An antibody faced two chemical tasks at this site on a VOC family protein from Gammaproteobacteria. A helix presented charged and hydrophobic side chains close together, so that covering the greasy ones risked stripping water from the charges. Beside it, loops containing glycine and proline offered mostly backbone and shallow surfaces to grip.

The target sequence was: MSVTSGVQHIGLSVSNLEESAEFFIKVLGWEEIKRREDYPAIFVKDDALTITLWKTQTEEPVKFDRKLNIGLHHLALRVKSKEALFQLVDVLKANKIEIEFEPTLIREGPSMHMMCYEPSGIRIEFYYPG

The starting antibody Fv was: VH: QVQLQESGPGLVKPSETLSLTCTVSGFSPHPHSDHWVRQAPGKGLEWLGVIYSARSTTYNTPFTSRLTISVDTSKNQFSLKLSSVTAADTAVYYCARTENDVIVHWGQGTLVTVSS VL: EIVLTQSPDFQSVTPKEKVTITCRASQSVKDDLHWYQQKPDQSPKLLIKHASELVSGIPSRFSGSGSGTDFTLTINSLEAEDAATYYCQQDYYVLYTFGQGTKLEIK

The predicted pose of the binder on its target:
């Protein structure tokens, strides 16, 4: 039996704090639950997960790079239906979000996924588990 | 509440193209996809294919070479074209819409007879 | 292709009896198995979604159970209006499939 029981929250360092928060709130329909003016930081949640967004402390931050930087390779968020996954394509395009690839089967399926980059360049996966 | 209505010719000659349109009215907040299902006289339901909001389509295996499903969002319509029809394609054709992958809304169905 | 096999194909039933219809999937569909009722000359009507979730407005005499490959639709006290053909359907895989149907008639 593991001593841990899931994820309490995930903290992300972001270069574009307001735009990254708008990605979760306006594009994904998440709720803003808290702001810290001093860091600054914005906390957002969906039904299951809290993400805390923290502004990078320099004007020249090291960019997200899954191949060169130790840390996050991508963040996968669960979606409830294949239809929600396809609907996200239209929403992401309307908000000028860079899409790496559109919905496709994982191997023979039935799982499907897609990949994009949020406004600070962090790699986000949307995953329909089947 | 979402309502669907099939329209198109009820008689099609062999080797020609069967063409149907489904007009959708009403609103649902759920993600959806649009489907065609048919039922030959005295037989069961046969799923033909689906079109998603991003216009991605998937067709049932026997129909991949003959079936086209398309959408006209300006008219709230989606369409079926089935080429090279034979008497085996005689059926009641239903358009249908899902809510979160589950088919919930059905048209009334339209009989298409393939006969010379 | 995922094949859904229903049993029985046909059943003649007396009102107020309990009726059980089964659906067996050739591979697991988890709980993505739905039940439809089709009365003569009518469109199919959704009864049960996700194996066991009764759809709003459907009489409580209808219930569903099962997961994986084996599923059951139950009508606990059959009424005359329940004479219809019943279909199971899966959407777990990208190619949707229907069972062959079970026709219920009133004795």
């Amino acid at each position: 039996m593991s001593v841990t029981s899931g994820v309490q929250h995930i903290g992300l360092s972001v270069s574009n704090l307001e735009e990254s928060a708008e990605f979760f709130i306006k594009v994904l329909g998440w709720e803003e639950i808290k702001r810290r003016e001093d860091y600054p930081a914005i906390f957002v949640k969906d039904d299951a997960l809290t993400i805390t967004l923290w502004k990078t402390q320099t004007e020249e931050p090291v960019k997200f790079d899954r191949k060169l930087n130790i840390g996050l390779h991508h963040l996968a968020l669960r979606v409830k239906s294949k239809e929600a996954l396809f609907q996200l394509v239209d929403v992401l395009k309307a908000n000028k979000i860079e899409i790496e690839f559109e919905p496709t089967l994982i191997r023979e399926g039935p799982s499907m996924h897609m990949m994009c980059y949020e406004p600070s360049g962090i790699r986000i996966e949307f995953y329909y588990p089947g | 509440q979402v309502q669907l209505q099939e329209s198109g010719p009820g008689l099609v000659k062999p080797s020609e193209t069967l063409s149907l349109t489904c007009t959708v009215s009403g609103f649902s907040p759920h993600p959806h996809s649009d489907h065609w299902v048919r039922q030959a006289p005295g037989k069961g339901l046969e799923w033909l294919g689906v079109i998603y909001s991003a216009r991605s389509t998937t067709y049932n295996t026997p129909f991949t070479s003959r079936l086209t499903i398309s959408v006209d969002t300006s008219k709230n319509q989606f369409s079926l074209k089935l080429s090279s029809v034979t008497a085996a394609d005689t059926a009641v054709y239903y358009c249908a819409r899902t809510e979160n992958d589950v088919i919930v809304h059905w048209g009334q169905g339209t009989l298409v007879t393939v006969s010379s | 292709e995922i094949v859904l096999t229903q049993s029985p194909d046909f059943q003649s039933v007396t009102p107020k009896e309990k009726v059980t219809i089964t659906c067996r999937a050739s591979q697991s569909v988890k709980d993505d198995l739905h039940w439809y009722q089709q009365k003569p000359d009518q469109s199919p009507k959704l009864l049960i979604k996700h194996a066991s979730e009764l759809v709003s407005g459907i009489p409580s005499r209808f219930s569903g159970s099962g997961s994986g490959t084996d599923f059951t639709l139950t009508i606990n006290s059959l009424e005359a209006e329940d004479a219809a053909t019943y279909y199971c359907q899966q959407d777990y895989y990208v190619l949707y499939t229907f069972g062959q149907g079970t026709k219920l008639e009133i004795k």

Every structure and every verdict on binding came from computation, not measurement. Numbering runs sequentially along each chain. Antibody residues are marked VH or VL, and unmarked residues belong to the target. The starting design served as the current lead until a variant outranked it.

The first variant was VH P31R + VL D91G. VH Pro31 had rested against Glu83, Ala84 and Gln87 on the helix, while the backbone of VL Asp91 hydrogen-bonded to Lys82. In a word, predicted binding was worse, and by far. No reliable pose emerged, and the pair was dropped. Removing a proline and adding a glycine may each have made a contact loop too flexible.

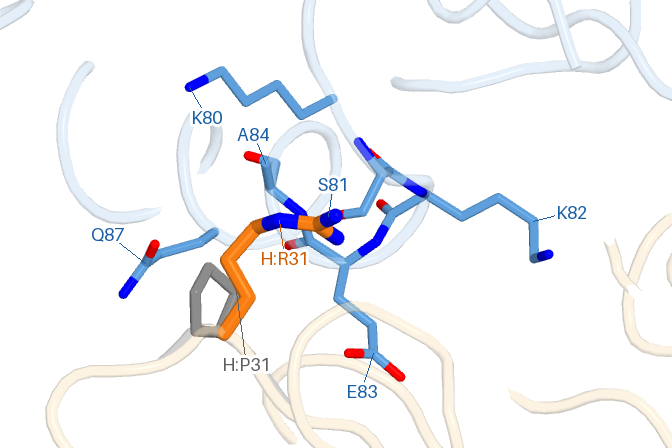
VH P31R is overlaid on the starting pose near Glu83, Ala84 and Gln87, with the old side chain gray, the new one orange and target residues blue. Each close-up shows one of several predicted models, with close polar atoms joined by dashes; a bond that most other predictions lack is treated as absent in the text.

VH S33N + VH N100Q lengthened two partners of Glu83. VH Ser33 had hydrogen-bonded to it through both side chain and backbone, and VH Asn100 through backbone alone. With these swaps introduced, the computed verdict was severe impairment, and the lead stood. The complex could not be modelled with confidence, perhaps because the space around Glu83 was too tight for larger groups.

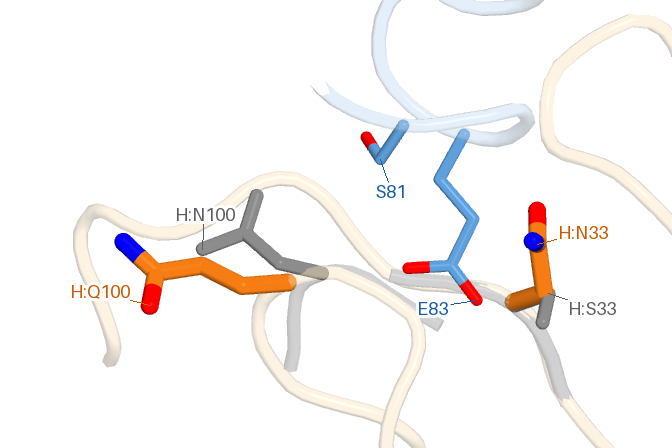
VH S33N + VH N100Q is overlaid on the starting pose beside Ser81 and Glu83.

VL Y92L replaced a CDR-L3 ring that had lain against Pro110 and Gly130. With leucine present, the antibody's hold was predicted to tighten, and this became the current lead. VL Leu92 kept both contacts, while VL Lys30 gained packing and a hydrogen bond at the Gly130 backbone and VL Tyr93 reached Pro110. The smaller side chain probably let its neighbours settle closer to the target loops.

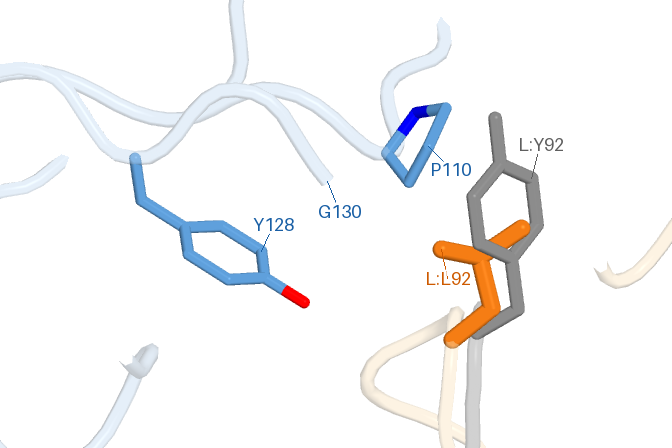
VL Y92L is shown with Pro110, Tyr128 and Gly130.

In VH T58F + VH T98S, the first threonine had made no lasting target contact, and the second had hydrogen-bonded to Glu83. The one-word prediction was better, and both swaps were carried forward. VH Phe58 now met Phe86, and VH Ser98 preserved the bond to Glu83. Added aromatic packing was a plausible cause, although neither swap was tested alone.

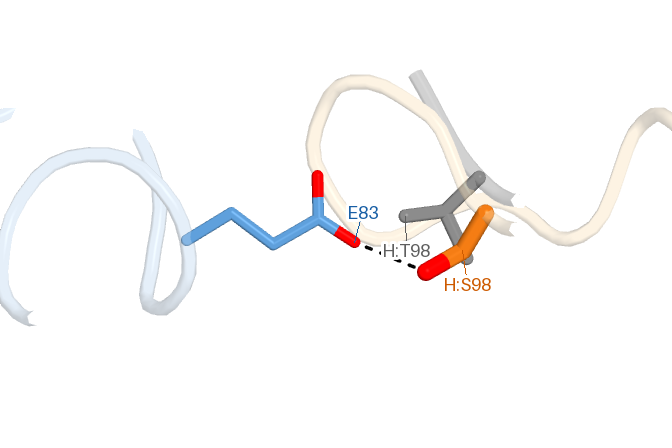
VH T98S is shown beside Glu83.

Next came VH D101R + VL Y93W. VH Asp101, in CDR-H3, had formed a salt bridge with Lys82 and hydrogen bonds to the backbone of Lys82 and Glu83, despite the nearby negative charge of Glu83. VL Tyr93 had covered Gly109 and Pro110. The verdict for modelled binding was a large impairment, with no dependable pose, and the pair was rejected. Arginine would be expected to repel Lys82 and could not accept those hydrogen bonds, though tryptophan's bulk may also have mattered.

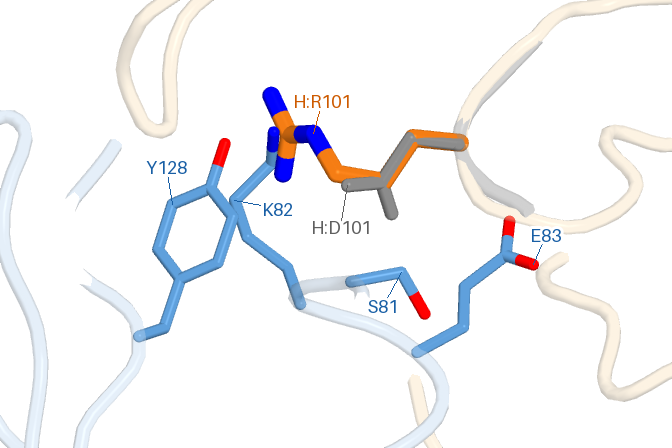
VH D101R is overlaid on the lead's pose among Ser81, Lys82, Glu83 and Tyr128.

VL L92F + VL Y93T altered adjacent residues that together had covered Gly109, Pro110 and Gly130. With both present, the predicted hold loosened, so the lead was unchanged. VL Phe92 retained only Pro110, VL Thr93 merely grazed Lys82, and VL Lys30 lost its packing against Gly130. Moving the ring one position along apparently fitted these loops less well.

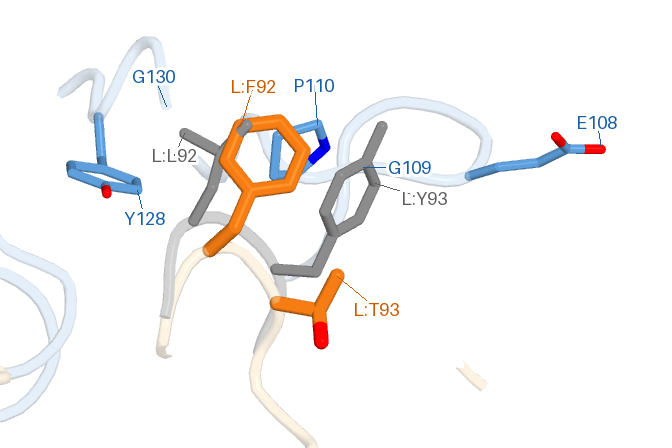
VL L92F + VL Y93T is shown with Gly109, Pro110, Tyr128 and Gly130.

VH S33K + VL V94Y changed the serine bonded to Glu83 and a valine that had leaned on Lys82. Summed up briefly, the prediction was far worse, and neither swap was kept. No trustworthy pose was found. Although lysine could in principle pair with Glu83, either enlarged side chain may have crowded the helix.

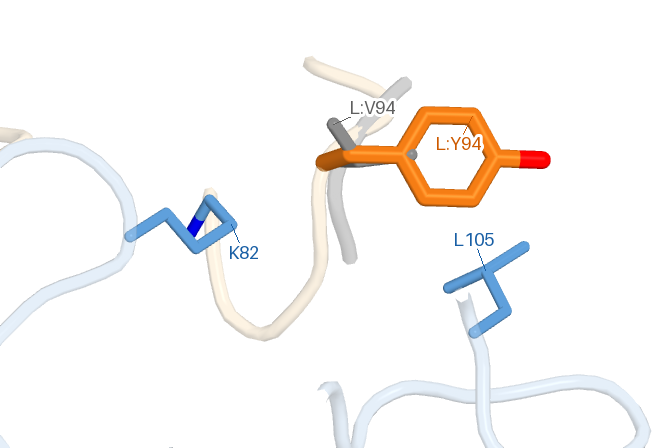
VL V94Y is overlaid on the lead's pose near Lys82 and Leu105.

VH Y52M + VH A54S lay in CDR-H2, where the tyrosine had touched Lys82, Glu83 and Phe86, and the alanine Val89. Once these were introduced, the computed verdict was improvement, giving a new lead. VH Met52 contacted only Phe86, VH Ser54 met both Phe86 and Val89, and VH Ser53 gained a hydrogen bond to Asp90. The loop seemed to sit more snugly along this stretch of helix.

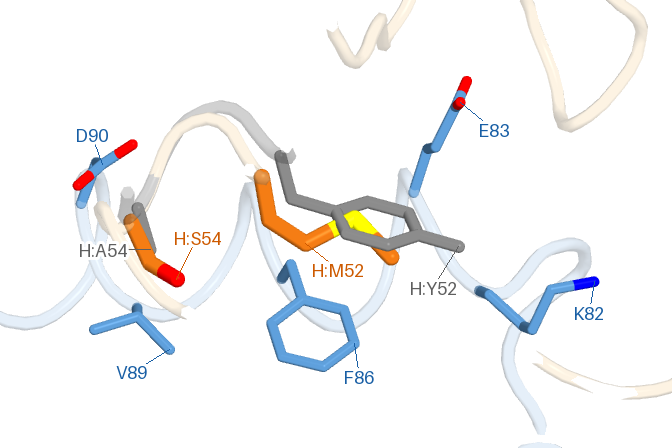
VH Y52M + VH A54S is shown with Lys82, Glu83, Phe86, Val89 and Asp90.

VH F58L + VL Y93K exchanged two rings, which had rested on Phe86 and Pro110 respectively. With this pair in place, the hold was predicted to loosen greatly, and the lead stayed. VH Leu58 made no steady contact, and VL Lys93 only brushed the target. Hydrogen bonds from VH Ser53 to Asp90 and from the VL Leu92 backbone to Tyr128 also disappeared. One or both rings probably supplied a broad surface that the replacements could not.

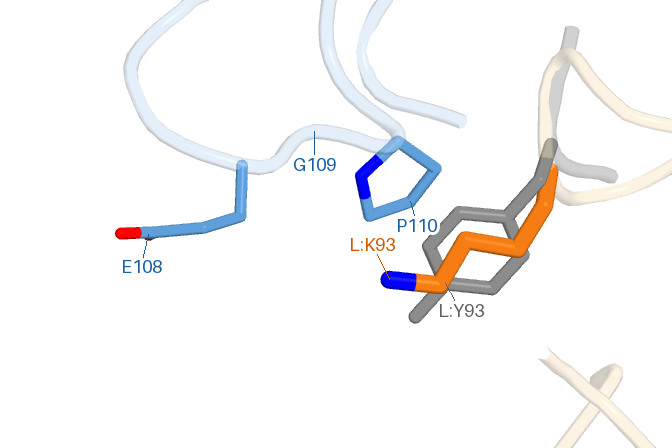
VL Y93K is shown beside Glu108, Gly109 and Pro110.

VH M52Y + VH S56K changed two residues that had both touched Phe86. The word for this prediction was neutral, and the lead was retained. The restored VH Tyr52 again reached Lys82 and Glu83 as well as Phe86, VH Lys56 stayed on Phe86, and the VH His32 backbone bonded to Glu83. VH position 56 apparently had room for a longer chain, but the added contacts brought no clear benefit.

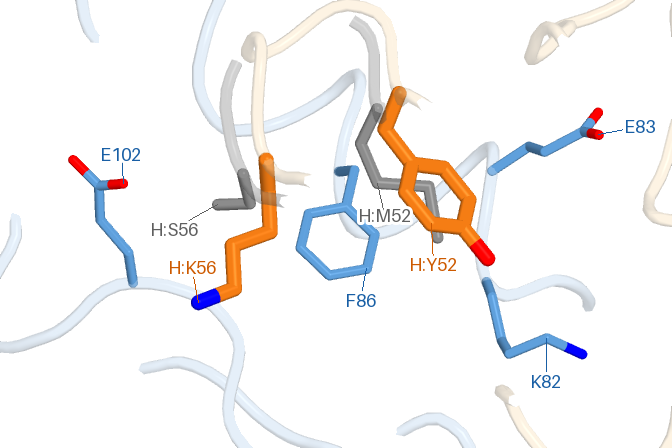
VH M52Y + VH S56K is shown with Lys82, Glu83, Phe86 and Glu102.

VH M52Y was then made alone, replacing the methionine on Phe86. The verdict for predicted binding was essentially no change, so methionine remained. Tyrosine once more spanned Lys82, Glu83 and Phe86. Since undoing this half of the earlier pair cost so little, that pair's gain most likely came from VH A54S.

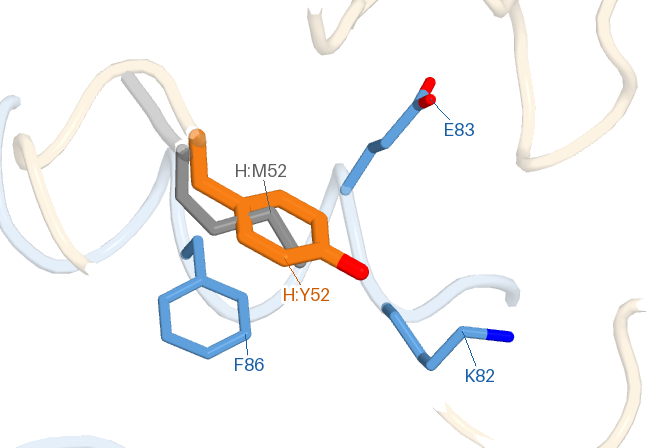
VH M52Y is shown with Lys82, Glu83 and Phe86.

VL Y96N replaced a CDR-L3 tyrosine that had only skimmed Lys82 and Glu83. With asparagine present, the modelled grip held about steady, and the swap was not adopted. VL Asn96 made no lasting contact, VH Met52 reached Lys82, and VH Ser53 lost its bond to Asp90. Neither that bond nor the ring appeared essential.

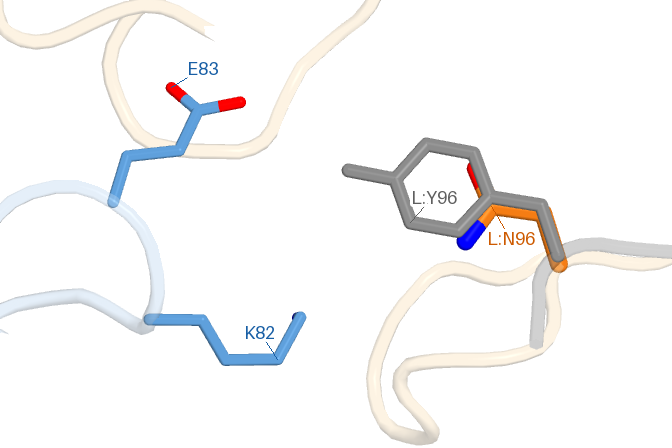
VL Y96N is shown near Lys82 and Glu83.

VH N100H + VL D91Y changed residues whose backbones had bonded to Glu83 and Lys82 respectively. In short, predicted binding was much worse, and the pair was discarded. Both bonds survived, and VL Tyr91 added packing on Lys82, but VL Val94 lost that lysine and VL Leu92 lost its bond to Tyr128. The new tyrosine may have displaced its CDR-L3 neighbours, though the histidine could have shared the blame.

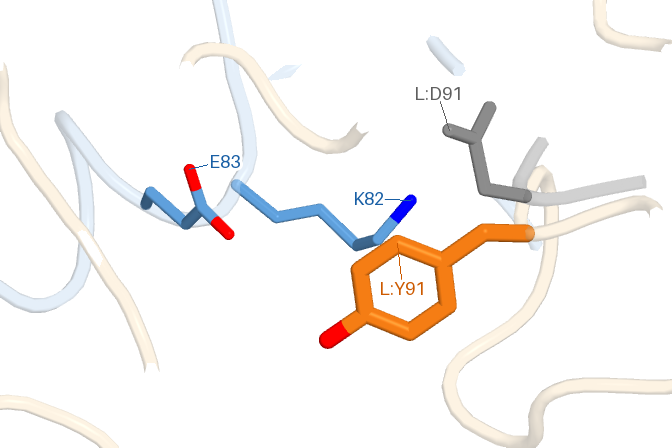
VL D91Y is shown beside Lys82 and Glu83.

VH S33A + VL D32H replaced the serine hydrogen-bonded to Glu83 and a CDR-L1 aspartate in glancing contact with Tyr128. On their introduction, the computed verdict was improvement, and the variant became the current lead. VH Ala33 packed against Glu83 without the former hydrogen bonds, VL His32 still only grazed Tyr128, and VH Asn100 gained a bond to Ser81. These contacts did not fully explain the gain. Alongside the asparagine and lysine variants, however, the result suggested that small size mattered more than polarity at VH position 33.

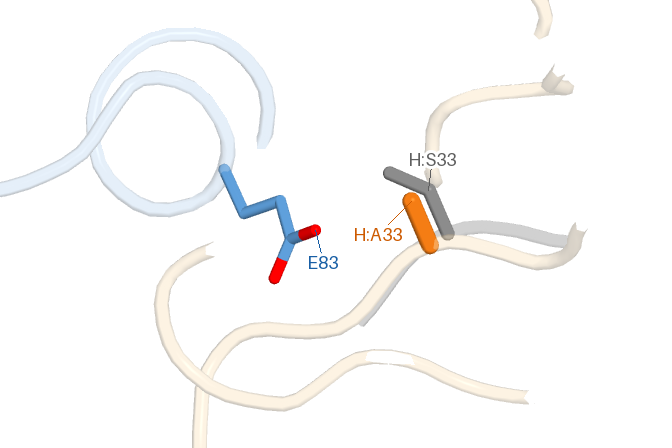
VH S33A is shown beside Glu83.

VH S98F + VH D101T altered CDR-H3, where the serine had bonded to Glu83 and the aspartate had engaged Ser81, Lys82 and Glu83. With both swaps present, the predicted hold loosened sharply, and the lead stood. VH Phe98 lay against Glu83 without a hydrogen bond, and VH Thr101 had no stable contact. The links from VH Ser53 to Asp90, VH Phe58 to Met112 and VH Asn100 to Ser81 were also lost. Depriving the helix's charges of their polar partners probably unsettled the wider interface.

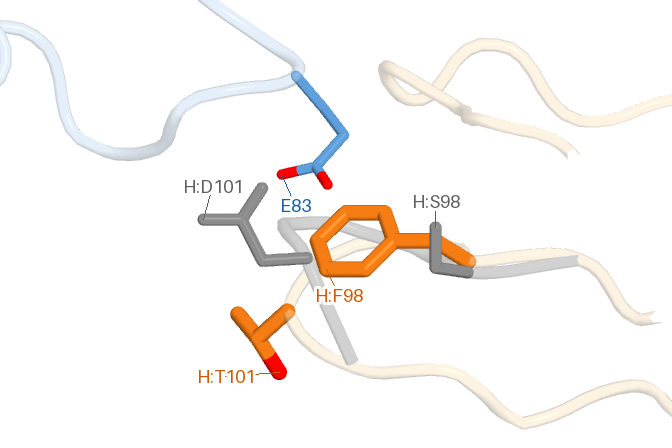
VH S98F + VH D101T is shown near Glu83, with the lead overlaid on the variant's pose.

The best design overall therefore carried VH S33A + Y52M + A54S + T58F + T98S and VL D32H + Y92L. Its interface was modelled with confidence, and its predicted binding was far better than that of the start.

Its sequence was: VH: QVQLQESGPGLVKPSETLSLTCTVSGFSPHPHADHWVRQAPGKGLEWLGVIMSSRSTFYNTPFTSRLTISVDTSKNQFSLKLSSVTAADTAVYYCARSENDVIVHWGQGTLVTVSS VL: EIVLTQSPDFQSVTPKEKVTITCRASQSVKDHLHWYQQKPDQSPKLLIKHASELVSGIPSRFSGSGSGTDFTLTINSLEAEDAATYYCQQDLYVLYTFGQGTKLEIK

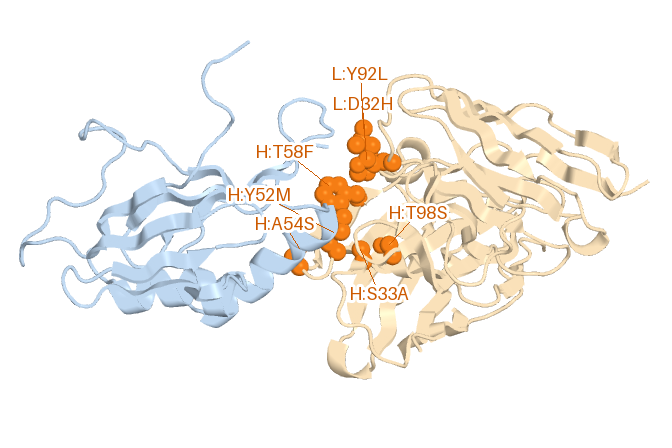
The final complex is shown with the target pale blue, the antibody pale orange and the side chains that differ from the start as orange spheres.

The predictions favored compact polar partners around Lys82 and Glu83: an aspartate at VH 101 for the salt bridge and backbone bonds, a small hydroxyl at VH 98, and backbone hydrogen bonds from VH Asn100 and VL Asp91. Beside these, they favored a very small residue at VH 33. Around Phe86 and Val89, they preferred an aromatic ring at VH 58 and serine at VH 54, and on the loops bearing Pro110 and Gly130, leucine at VL 92 next to tyrosine at VL 93. VH 52, VH 56 and VL 96 tolerated the alternatives tried.

They disfavored variants that removed VH Asp101, stripped away the rings facing Phe86 and Pro110, or put larger side chains at VH 31, 33, 98 or 100 or at VL 91 or 94. Because those swaps came in pairs, the warnings applied more firmly to the combinations than to any single residue.